Client: The target is the protein ApaG: MNSTTTQGVTVSVSTSYLSEYSSPNQEHFVFAYRIDIRNHSEYTVKLLRRHWHIYDANGVVREVEGEGVVGQQPTLEPGDAHQYVSGCNLKTGIGKMRGTYLMERVADGRTFEVEIPEFTLVVPFRLN
The starting antibody Fv is: VH: DVQLQESGPSLVKPSQTLSLTCSVTGDSVTNYLWSWIRKFPGNRLEYMGYVYKRGKGKYNPSLKSRISITRDTSKNQYYLDLNSVTTEDTATYYCANRSGVYWGQGTLVTVSA VL: DIVLTQSPATLSVTPGNSVSLSCRASQSVFKELHWYQQKSHESPRLLIKFANQLVSGIPSRFSGSGSGTDFTLSINSVETEDFGMYFCQQGHSFPYTFGGGTKLEIK

Modelled complex:
């Protein structure tokens, strides 16, 4: 579990390999990642957008950018948390992800980026 | 503190492109998401879209093929381009931040042959 | 698109009396319903955000309530400067949409 705090907002990530959804001989490796976003700041914030960089060990880098997370744009009052699960496909059994969330302060509309801690995606049979 | 001011033509001919500028003072354009909203005759308001970074944002599906919203960090401005206008695009155009805390004064644009 | 229906379309009131304006959404917007005032020849002014949060600088005679699909803007003891148009706007699902407005006018 990796964790990073930006301006009082803590993002924690854990991962798992989904062997039943993967086909290694067809270069299809599926991972789930679980995100916890917790607002320890004094401000109410709304998660507006996400921005991911996905690195595959074959050297390919993909970017995913869009509104919300899993169809939601949660509003977090001080002390609130939001949790979600999503998936990522790689062509190899090794890679990593990093990114940001764009947050907006409800009171004045000012935005800031919250860091998502970099995390690795490794199939269990390739650890090392 | 944050102030917005629209500028651009007040009269545009059908089939032309409507181009408006919003000048932002009091804070950096990079610190907010920026929108264009228009008010038709008869008091109907339409949220046209917003922009974040270049190429990022959302456009109202009713306008998706005709609308572009862009920003220029060096000039602290953002822009509306609306292509292929018709008389139905006659409206007062407002710049605003996404959450509606700050608004410009509005500029009436008439589309007429 | 989420349709917001405001009622009544016009509300005539004597200053000093209190009024309530209704906004109904075609589907839940949770608490992401905002209220604006627009006087003649002015830009919209945000009054209430997130259903019930009074914006800084707005008089306390304004208040909001509701969640889900039914929302109310209340003005306690209407003053002459309150006459004009009132719009609700949902911020839950893009494209964001506005109600058709309620005109508050002097009786």
């Amino acid at each position: 579990m990796n964790s990073t705090t930006t301006q009082g907002v803590t993002v924690s990530v854990s991962t798992s390999y989904l062997s039943e959804y993967s086909s290694p001989n067809q270069e299809h490796f599926v991972f789930a990642y679980r995100i916890d976003i917790r607002n320890h700041s004094e401000y109410t914030v709304k998660l507006l957008r996400r921005h991911w960089h996905i690195y595959d060990a074959n050297g390919v880098v993909r970017e995913v950018e869009g509104e919300g997370v899993v169809g939601q744009q949660p509003t977090l009052e001080p002390g609130d948390a939001h949790q979600y699960v999503s998936g990522c496909n790689l062509k190899t059994g090794i890679g990593k992800m990093r990114g940001t969330y764009l947050m907006e302060r409800v009171a004045d509309g000012r935005t800031f980026e919250v860091e998502i801690p970099e995390f690795t995606l490794v199939v269990p049979f390739r650890l090392n | 503190d944050v102030q917005l001011q629209e500028s651009g033509p007040s009269l545009v001919k059908p089939s032309q492109t409507l181009s408006l500028t919003c000048s932002v003072t009091g804070d950096s354009v990079t610190n907010y998401l920026w929108s264009w909203i228009r008010k038709f005759p008869g008091n109907r308001l339409e949220y046209m879209g917003y922009v974040y970074k270049r190429g990022k944002g959302k456009y109202n599906p009713s306008l998706k093929s005709r609308i572009s919203i862009t920003r220029d960090t060096s000039k602290n401005q953002y822009y509306l381009d609306l292509n292929s206008v018709t008389t139905e695009d006659t409206a007062t155009y407002y710049c605003a931040n996404r959450s509606g805390v700050y608004w410009g004064q509005g500029t009436l644009v008439t589309v007429s042959a | 698109d989420i349709v917001l229906t405001q009622s009544p379309a016009t509300l005539s009131v004597t200053p000093g009396n209190s009024v309530s304006l209704s906004c109904r959404a075609s589907q839940s917007v949770f608490k992401e319903l905002h209220w604006y005032q627009q006087k003649s020849h002015e830009s919209p002014r945000l009054l209430i955000k997130f259903a019930n949060q009074l914006v800084s600088g707005i008089p306390s005679r304004f208040s909001g309530s509701g969640s889900g699909t039914d929302f109310t803007l209340s003005i306690n003891s209407v003053e002459t400067e309150d006459f004009g148009m009132y719009f609700c706007q949902q911020g839950h699902s893009f494209p964001y949409t506005f109600g058709g407005g309620t005109k508050l006018e002097i009786k």
Where is the site?

Consultant: It spans strands carrying K46, L48, R49, E65, E67, L102, E104 and G109 to E113, plus loops including Q73 and V106 to D108. All structures and effects here are computed, with no experimental confirmation. Numbering is sequential along each chain; binder residues are marked heavy or light, and unmarked ones are the target's.

Client: Heavy Y52 lies against R49 and L102 and hydrogen-bonds to E113. How does heavy Y52D alter the interaction?

Consultant: The predicted interaction is greatly diminished, with no reliable pose. Aspartate probably cannot cover the surface the ring does.

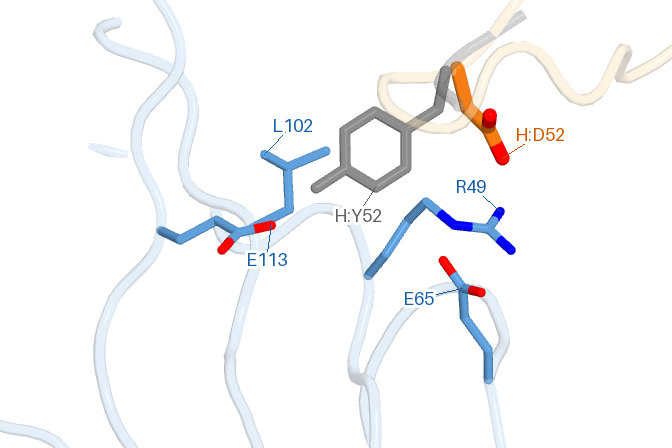
Heavy Y52D near R49, E65, L102 and E113, with the old side chain gray, the new orange and target residues blue. Only one of the repeated predictions is pictured each time, with dashes for its possible hydrogen bonds; the text follows the consensus of the predictions, so the two can differ.

Client: Next come heavy L33S, K53S and K58E. The leucine touches L48 and L102; the lysines pair with E113 and E67 respectively. Is weaker binding predicted?

Consultant: No, better binding is predicted, and this becomes the current lead. Heavy S33 makes little contact, heavy S53 hydrogen-bonds to E113, and heavy E58 pairs with R49 despite nearby E67. Heavy Y52 shifts its hydrogen bonding to R49 and E65. Engaging R49 may help, but no replacement is isolated.

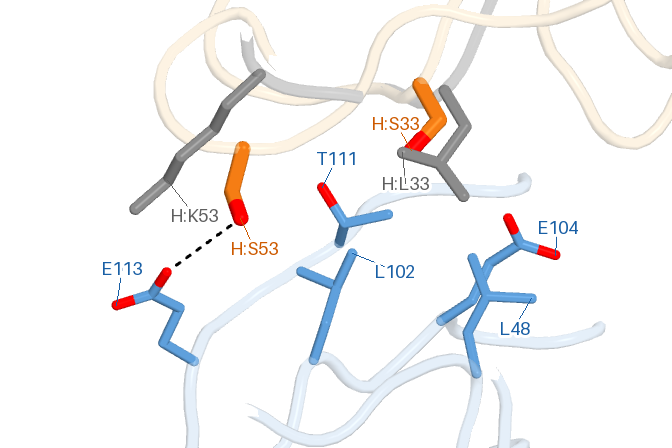
Heavy L33S and K53S near L48, L102 and E113.

Client: Heavy V101 rests on D108, and light G91 grazes K46 and Q73. Does heavy V101D with light G91D outperform the current lead?

Consultant: It does in the prediction, and both carry forward. Heavy D101 stays against D108, light D91 forms a salt bridge with K46, and light Y96 settles against E67. The new charge pair is a plausible contributor.

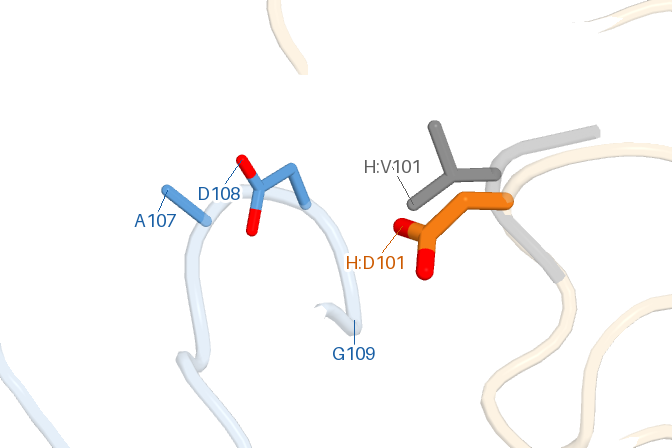
Heavy V101D beside A107, D108 and G109.

Client: Heavy R98 touches L48 and pairs with E104, close to positive K46. Is heavy R98H likely to hurt, together with light D91G, which undoes the K46 bridge?

Consultant: No, predicted binding stays about the same, so the current lead stands. Heavy H98 keeps L48 and hydrogen-bonds to E104, while light G91 barely reaches the target. Relieving repulsion near K46 may offset the lost salt bridges.

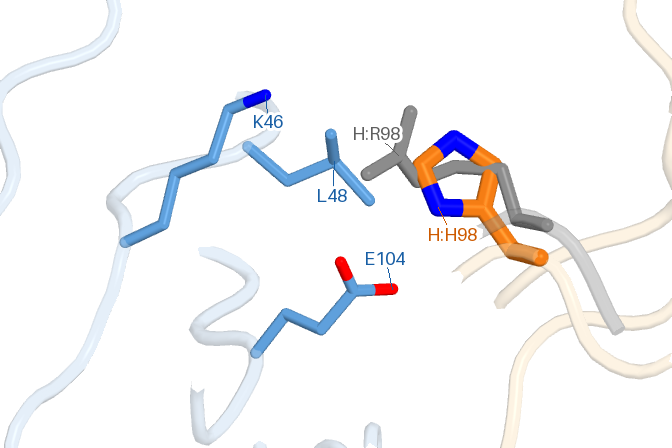
Heavy R98H among K46, L48 and E104.

Client: Heavy R54 pairs with E113, and light F50 lies on K46 and V106. What do heavy R54N and light F50L do?

Consultant: They sharply diminish the modelled interaction. Heavy N54 bonds to E65, light L50 touches T75 and V106, and heavy Y50 and Y52 lose their hydrogen bonds to R49. Losing either the charge or the ring could unsettle this network.

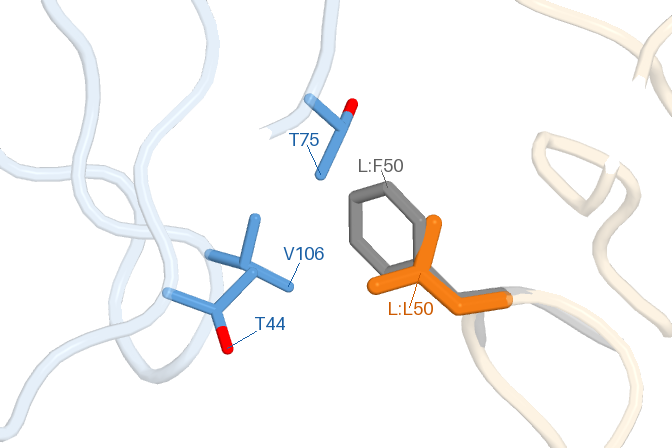
Light F50L near T44, T75 and V106, with the old binder overlaid on the new pose.

Client: Heavy Y32 covers G109 and R110, and heavy D101 meets D108. Is weaker binding expected from heavy Y32E and D101M?

Consultant: Yes, far weaker binding is expected, in a different pose. Heavy E32 contacts T111 and F112, and heavy M101 only brushes G109. The tyrosine may hold the original alignment, though either replacement could be responsible.

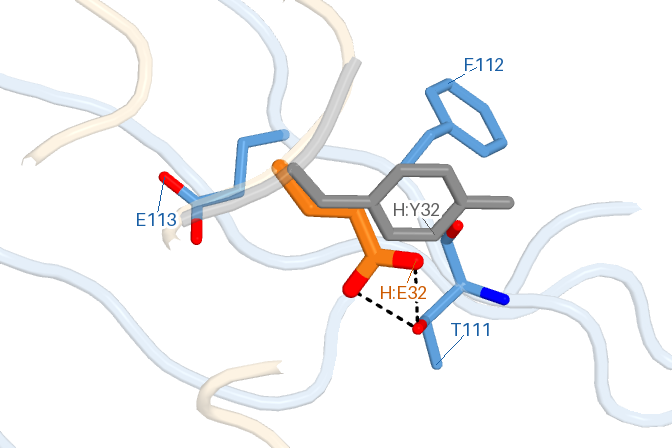
Heavy Y32E near T111, F112 and E113, with the old binder overlaid on the new pose.

Client: Light E32 forms a salt bridge with K46. Does light E32Q beat the current lead?

Consultant: Yes, it is predicted to bind better and takes over. Light Q32 hydrogen-bonds to Q73. With light D91 already pairing with K46, a neutral amide may fit better than a second acid.

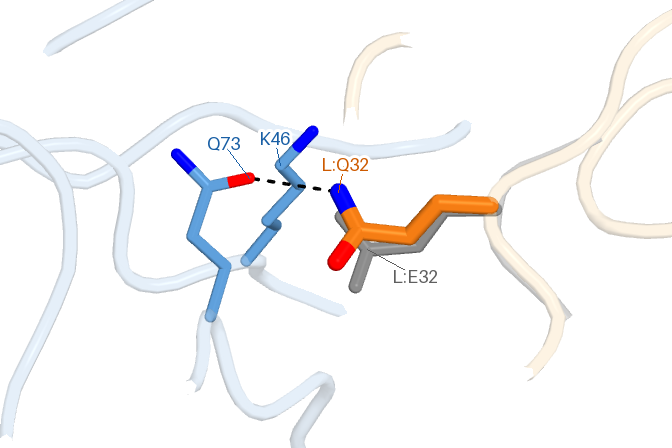
Light E32Q with K46 and Q73.

Client: Are heavy Y32I, S33Y and R54I likely to hurt? The old residues respectively cover G109 and R110, skim L48, L102 and T111, and pair with E113.

Consultant: Yes, the predicted loss is large, and no dependable pose emerges. A missing ring, crowding at heavy 33 or a missing salt bridge could each contribute.

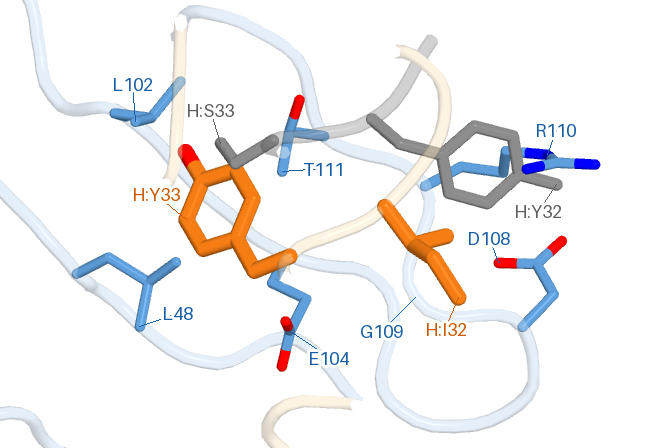
Heavy Y32I and S33Y near L48, L102, G109 and R110.

Client: Light Q53 brushes V106, and light H92 brushes E67, G71 and Q73. How do light Q53K and H92K change things?

Consultant: The predicted interaction is enhanced, giving a new current lead. Light K53 only grazes E77, and light K92 grazes G71 and Q73. These contacts explain little, though positive charge may suit the acidic surroundings.

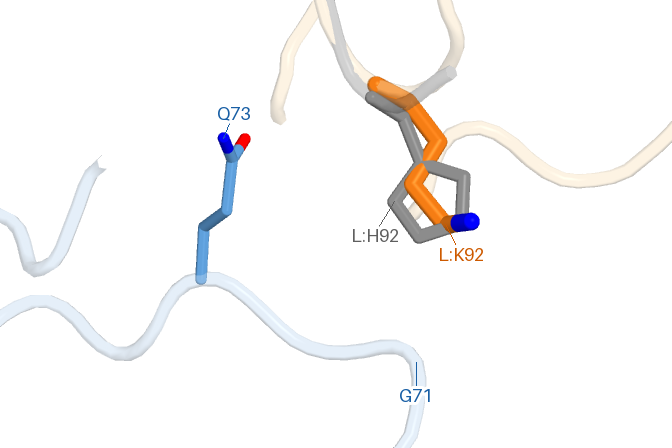
Light H92K beside G71 and Q73.

Client: Heavy T30 skims T111, while light K49, a framework residue, hydrogen-bonds to the backbone of V106 and A107. Is heavy T30L with light K49L expected to bind less well?

Consultant: Much less well, by prediction, with no trustworthy pose. Leucine cannot donate the lysine's hydrogen bonds, a likely cost, although the heavy replacement may also matter.

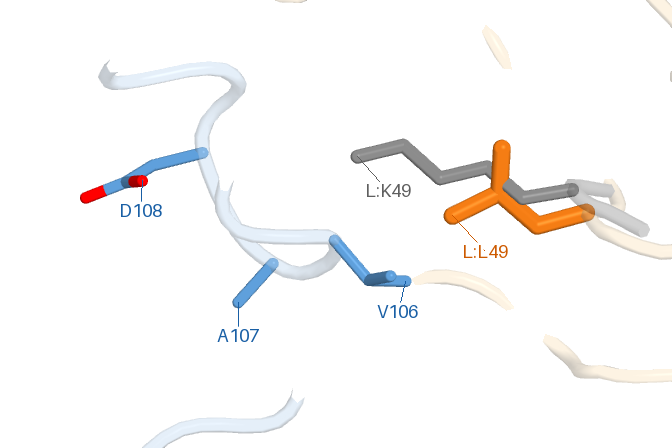
Light K49L near V106, A107 and D108, with the variant overlaid on the earlier pose.

Client: Heavy S99 grazes E104 and G109, heavy D101 meets D108, and light K92 grazes G71 and Q73. Do heavy S99Y, heavy D101H and light K92Q improve on the current lead?

Consultant: No, they underperform badly in the prediction, leaving the pose uncertain. Larger side chains may crowd the loop around D108.

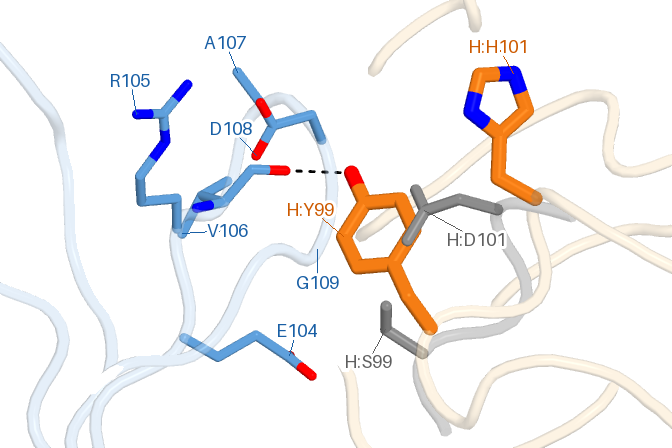
Heavy S99Y and D101H along E104 to G109.

Client: Heavy Y52 now contacts R49, E65 and L102, and heavy R54 pairs with E113. Could heavy Y52D and R54E harm predicted binding?

Consultant: Yes, severe harm is predicted, without a settled pose. The ring is gone, and two acids near E65 and E113 probably add repulsion.

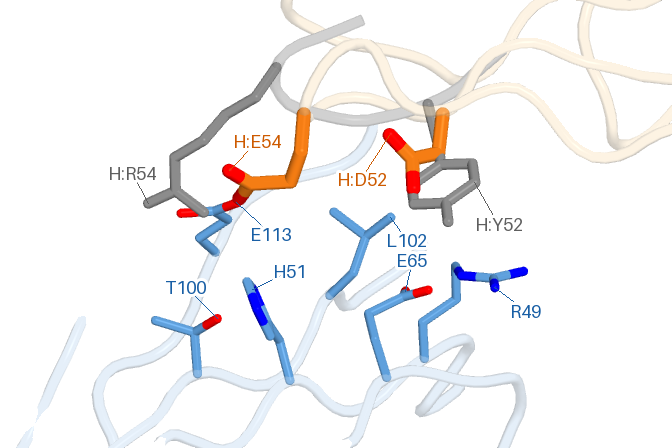
Heavy Y52D and R54E near R49, E65, L102 and E113, with the variant overlaid on the earlier pose.

Client: Heavy E58 pairs with R49 near E67, and light K49 holds the V106 and A107 backbone. What is the effect of heavy E58N with light K49Y?

Consultant: The computed interaction drops steeply, and no pose is convincing. Asparagine gives up the salt bridge, and tyrosine presumably cannot mimic lysine's amino group.

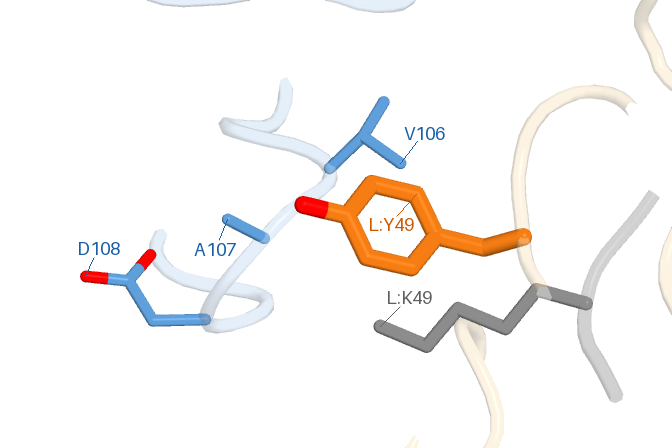
Light K49Y beside V106, A107 and D108.

Client: Heavy Y102 has only marginal contact with D108. Is weaker binding predicted for heavy Y102A?

Consultant: Yes, far weaker binding is predicted. Heavy A102 makes no lasting contact, while light K53 gains a salt bridge with E77. The contacts don't explain the loss; perhaps the ring supports the binder's own loop.

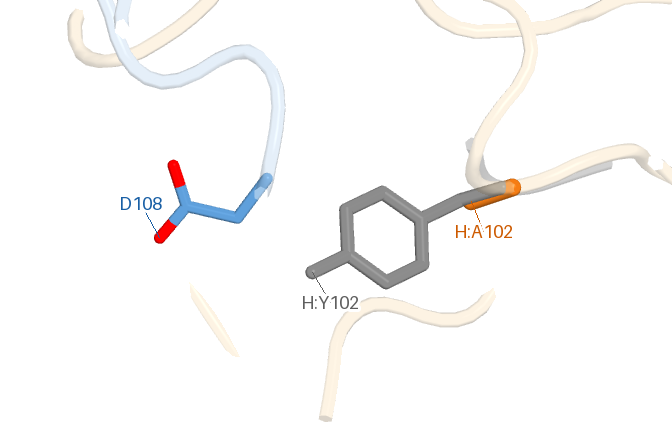
Heavy Y102A beside D108.

Client: Heavy Y32 still covers G109 and R110, and light K49 still bonds to V106 and A107. Does heavy Y32H with light K49I outperform the current lead?

Consultant: No, it is predicted to do far worse, with no clear pose. Histidine offers a smaller ring and isoleucine no side-chain hydrogen bonds; their costs cannot be separated.

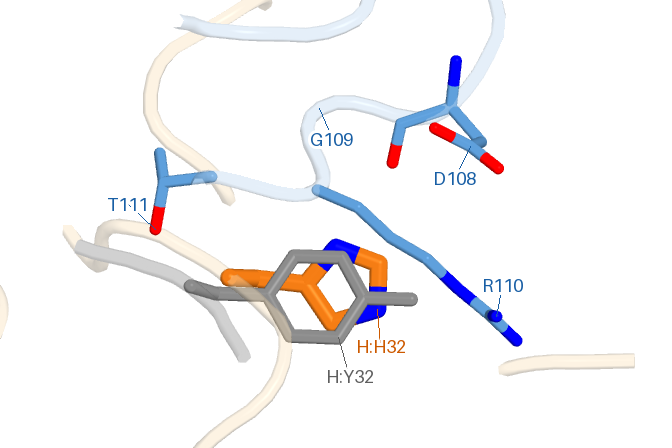
Heavy Y32H near D108, G109, R110 and T111.

Client: Is heavy Y52D alone likely to hurt now, given the tyrosine's contacts with R49, E65 and L102?

Consultant: Yes, predicted binding falls sharply. Heavy D52 pairs with R49 and heavy R54 with E65, but heavy S53 loses its hydrogen bond to E113. New salt bridges apparently cannot replace the ring's broad contact.

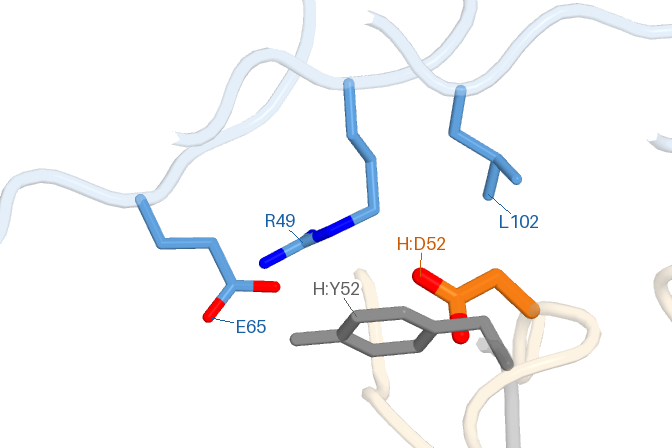
Heavy Y52D with R49, E65 and L102.

Client: Which design is best overall?

Consultant: The round nine lead, predicted to bind far better than the start, with a confident interface. It carries heavy L33S, K53S, K58E and V101D, and light E32Q, Q53K, G91D and H92K: VH: DVQLQESGPSLVKPSQTLSLTCSVTGDSVTNYSWSWIRKFPGNRLEYMGYVYSRGKGEYNPSLKSRISITRDTSKNQYYLDLNSVTTEDTATYYCANRSGDYWGQGTLVTVSA VL: DIVLTQSPATLSVTPGNSVSLSCRASQSVFKQLHWYQQKSHESPRLLIKFANKLVSGIPSRFSGSGSGTDFTLSINSVETEDFGMYFCQQDKSFPYTFGGGTKLEIK

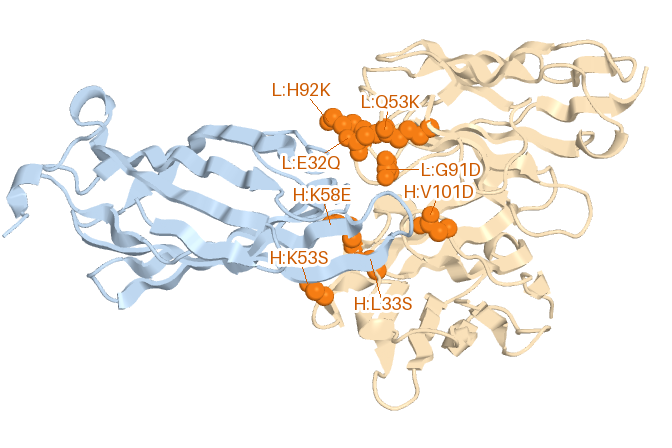
The final complex, target pale blue and binder pale orange, with changed side chains as orange spheres.

Client: So what does this target want?

Consultant: The predictions favor tyrosine at heavy 52, spanning R49, E65 and L102, tyrosine at heavy 102, and glutamine at light 32 facing Q73. Single replacements support those choices.

Grouped replacements suggest keeping aromatic rings at heavy 32 over G109 and R110 and at light 50 over V106, lysine at light 49 for the loop backbone, arginine at heavy 54 for E113, and an acid at heavy 58 for R49. Heavy D27 and N31 also hold R110 and T111, though neither is varied. The bridge from light D91 to K46 appears dispensable alongside heavy R98H.

The predictions disfavor trading these rings for acids, removing the charge at light 49 and, more tentatively, adding bulk at heavy 33, 99 or 101.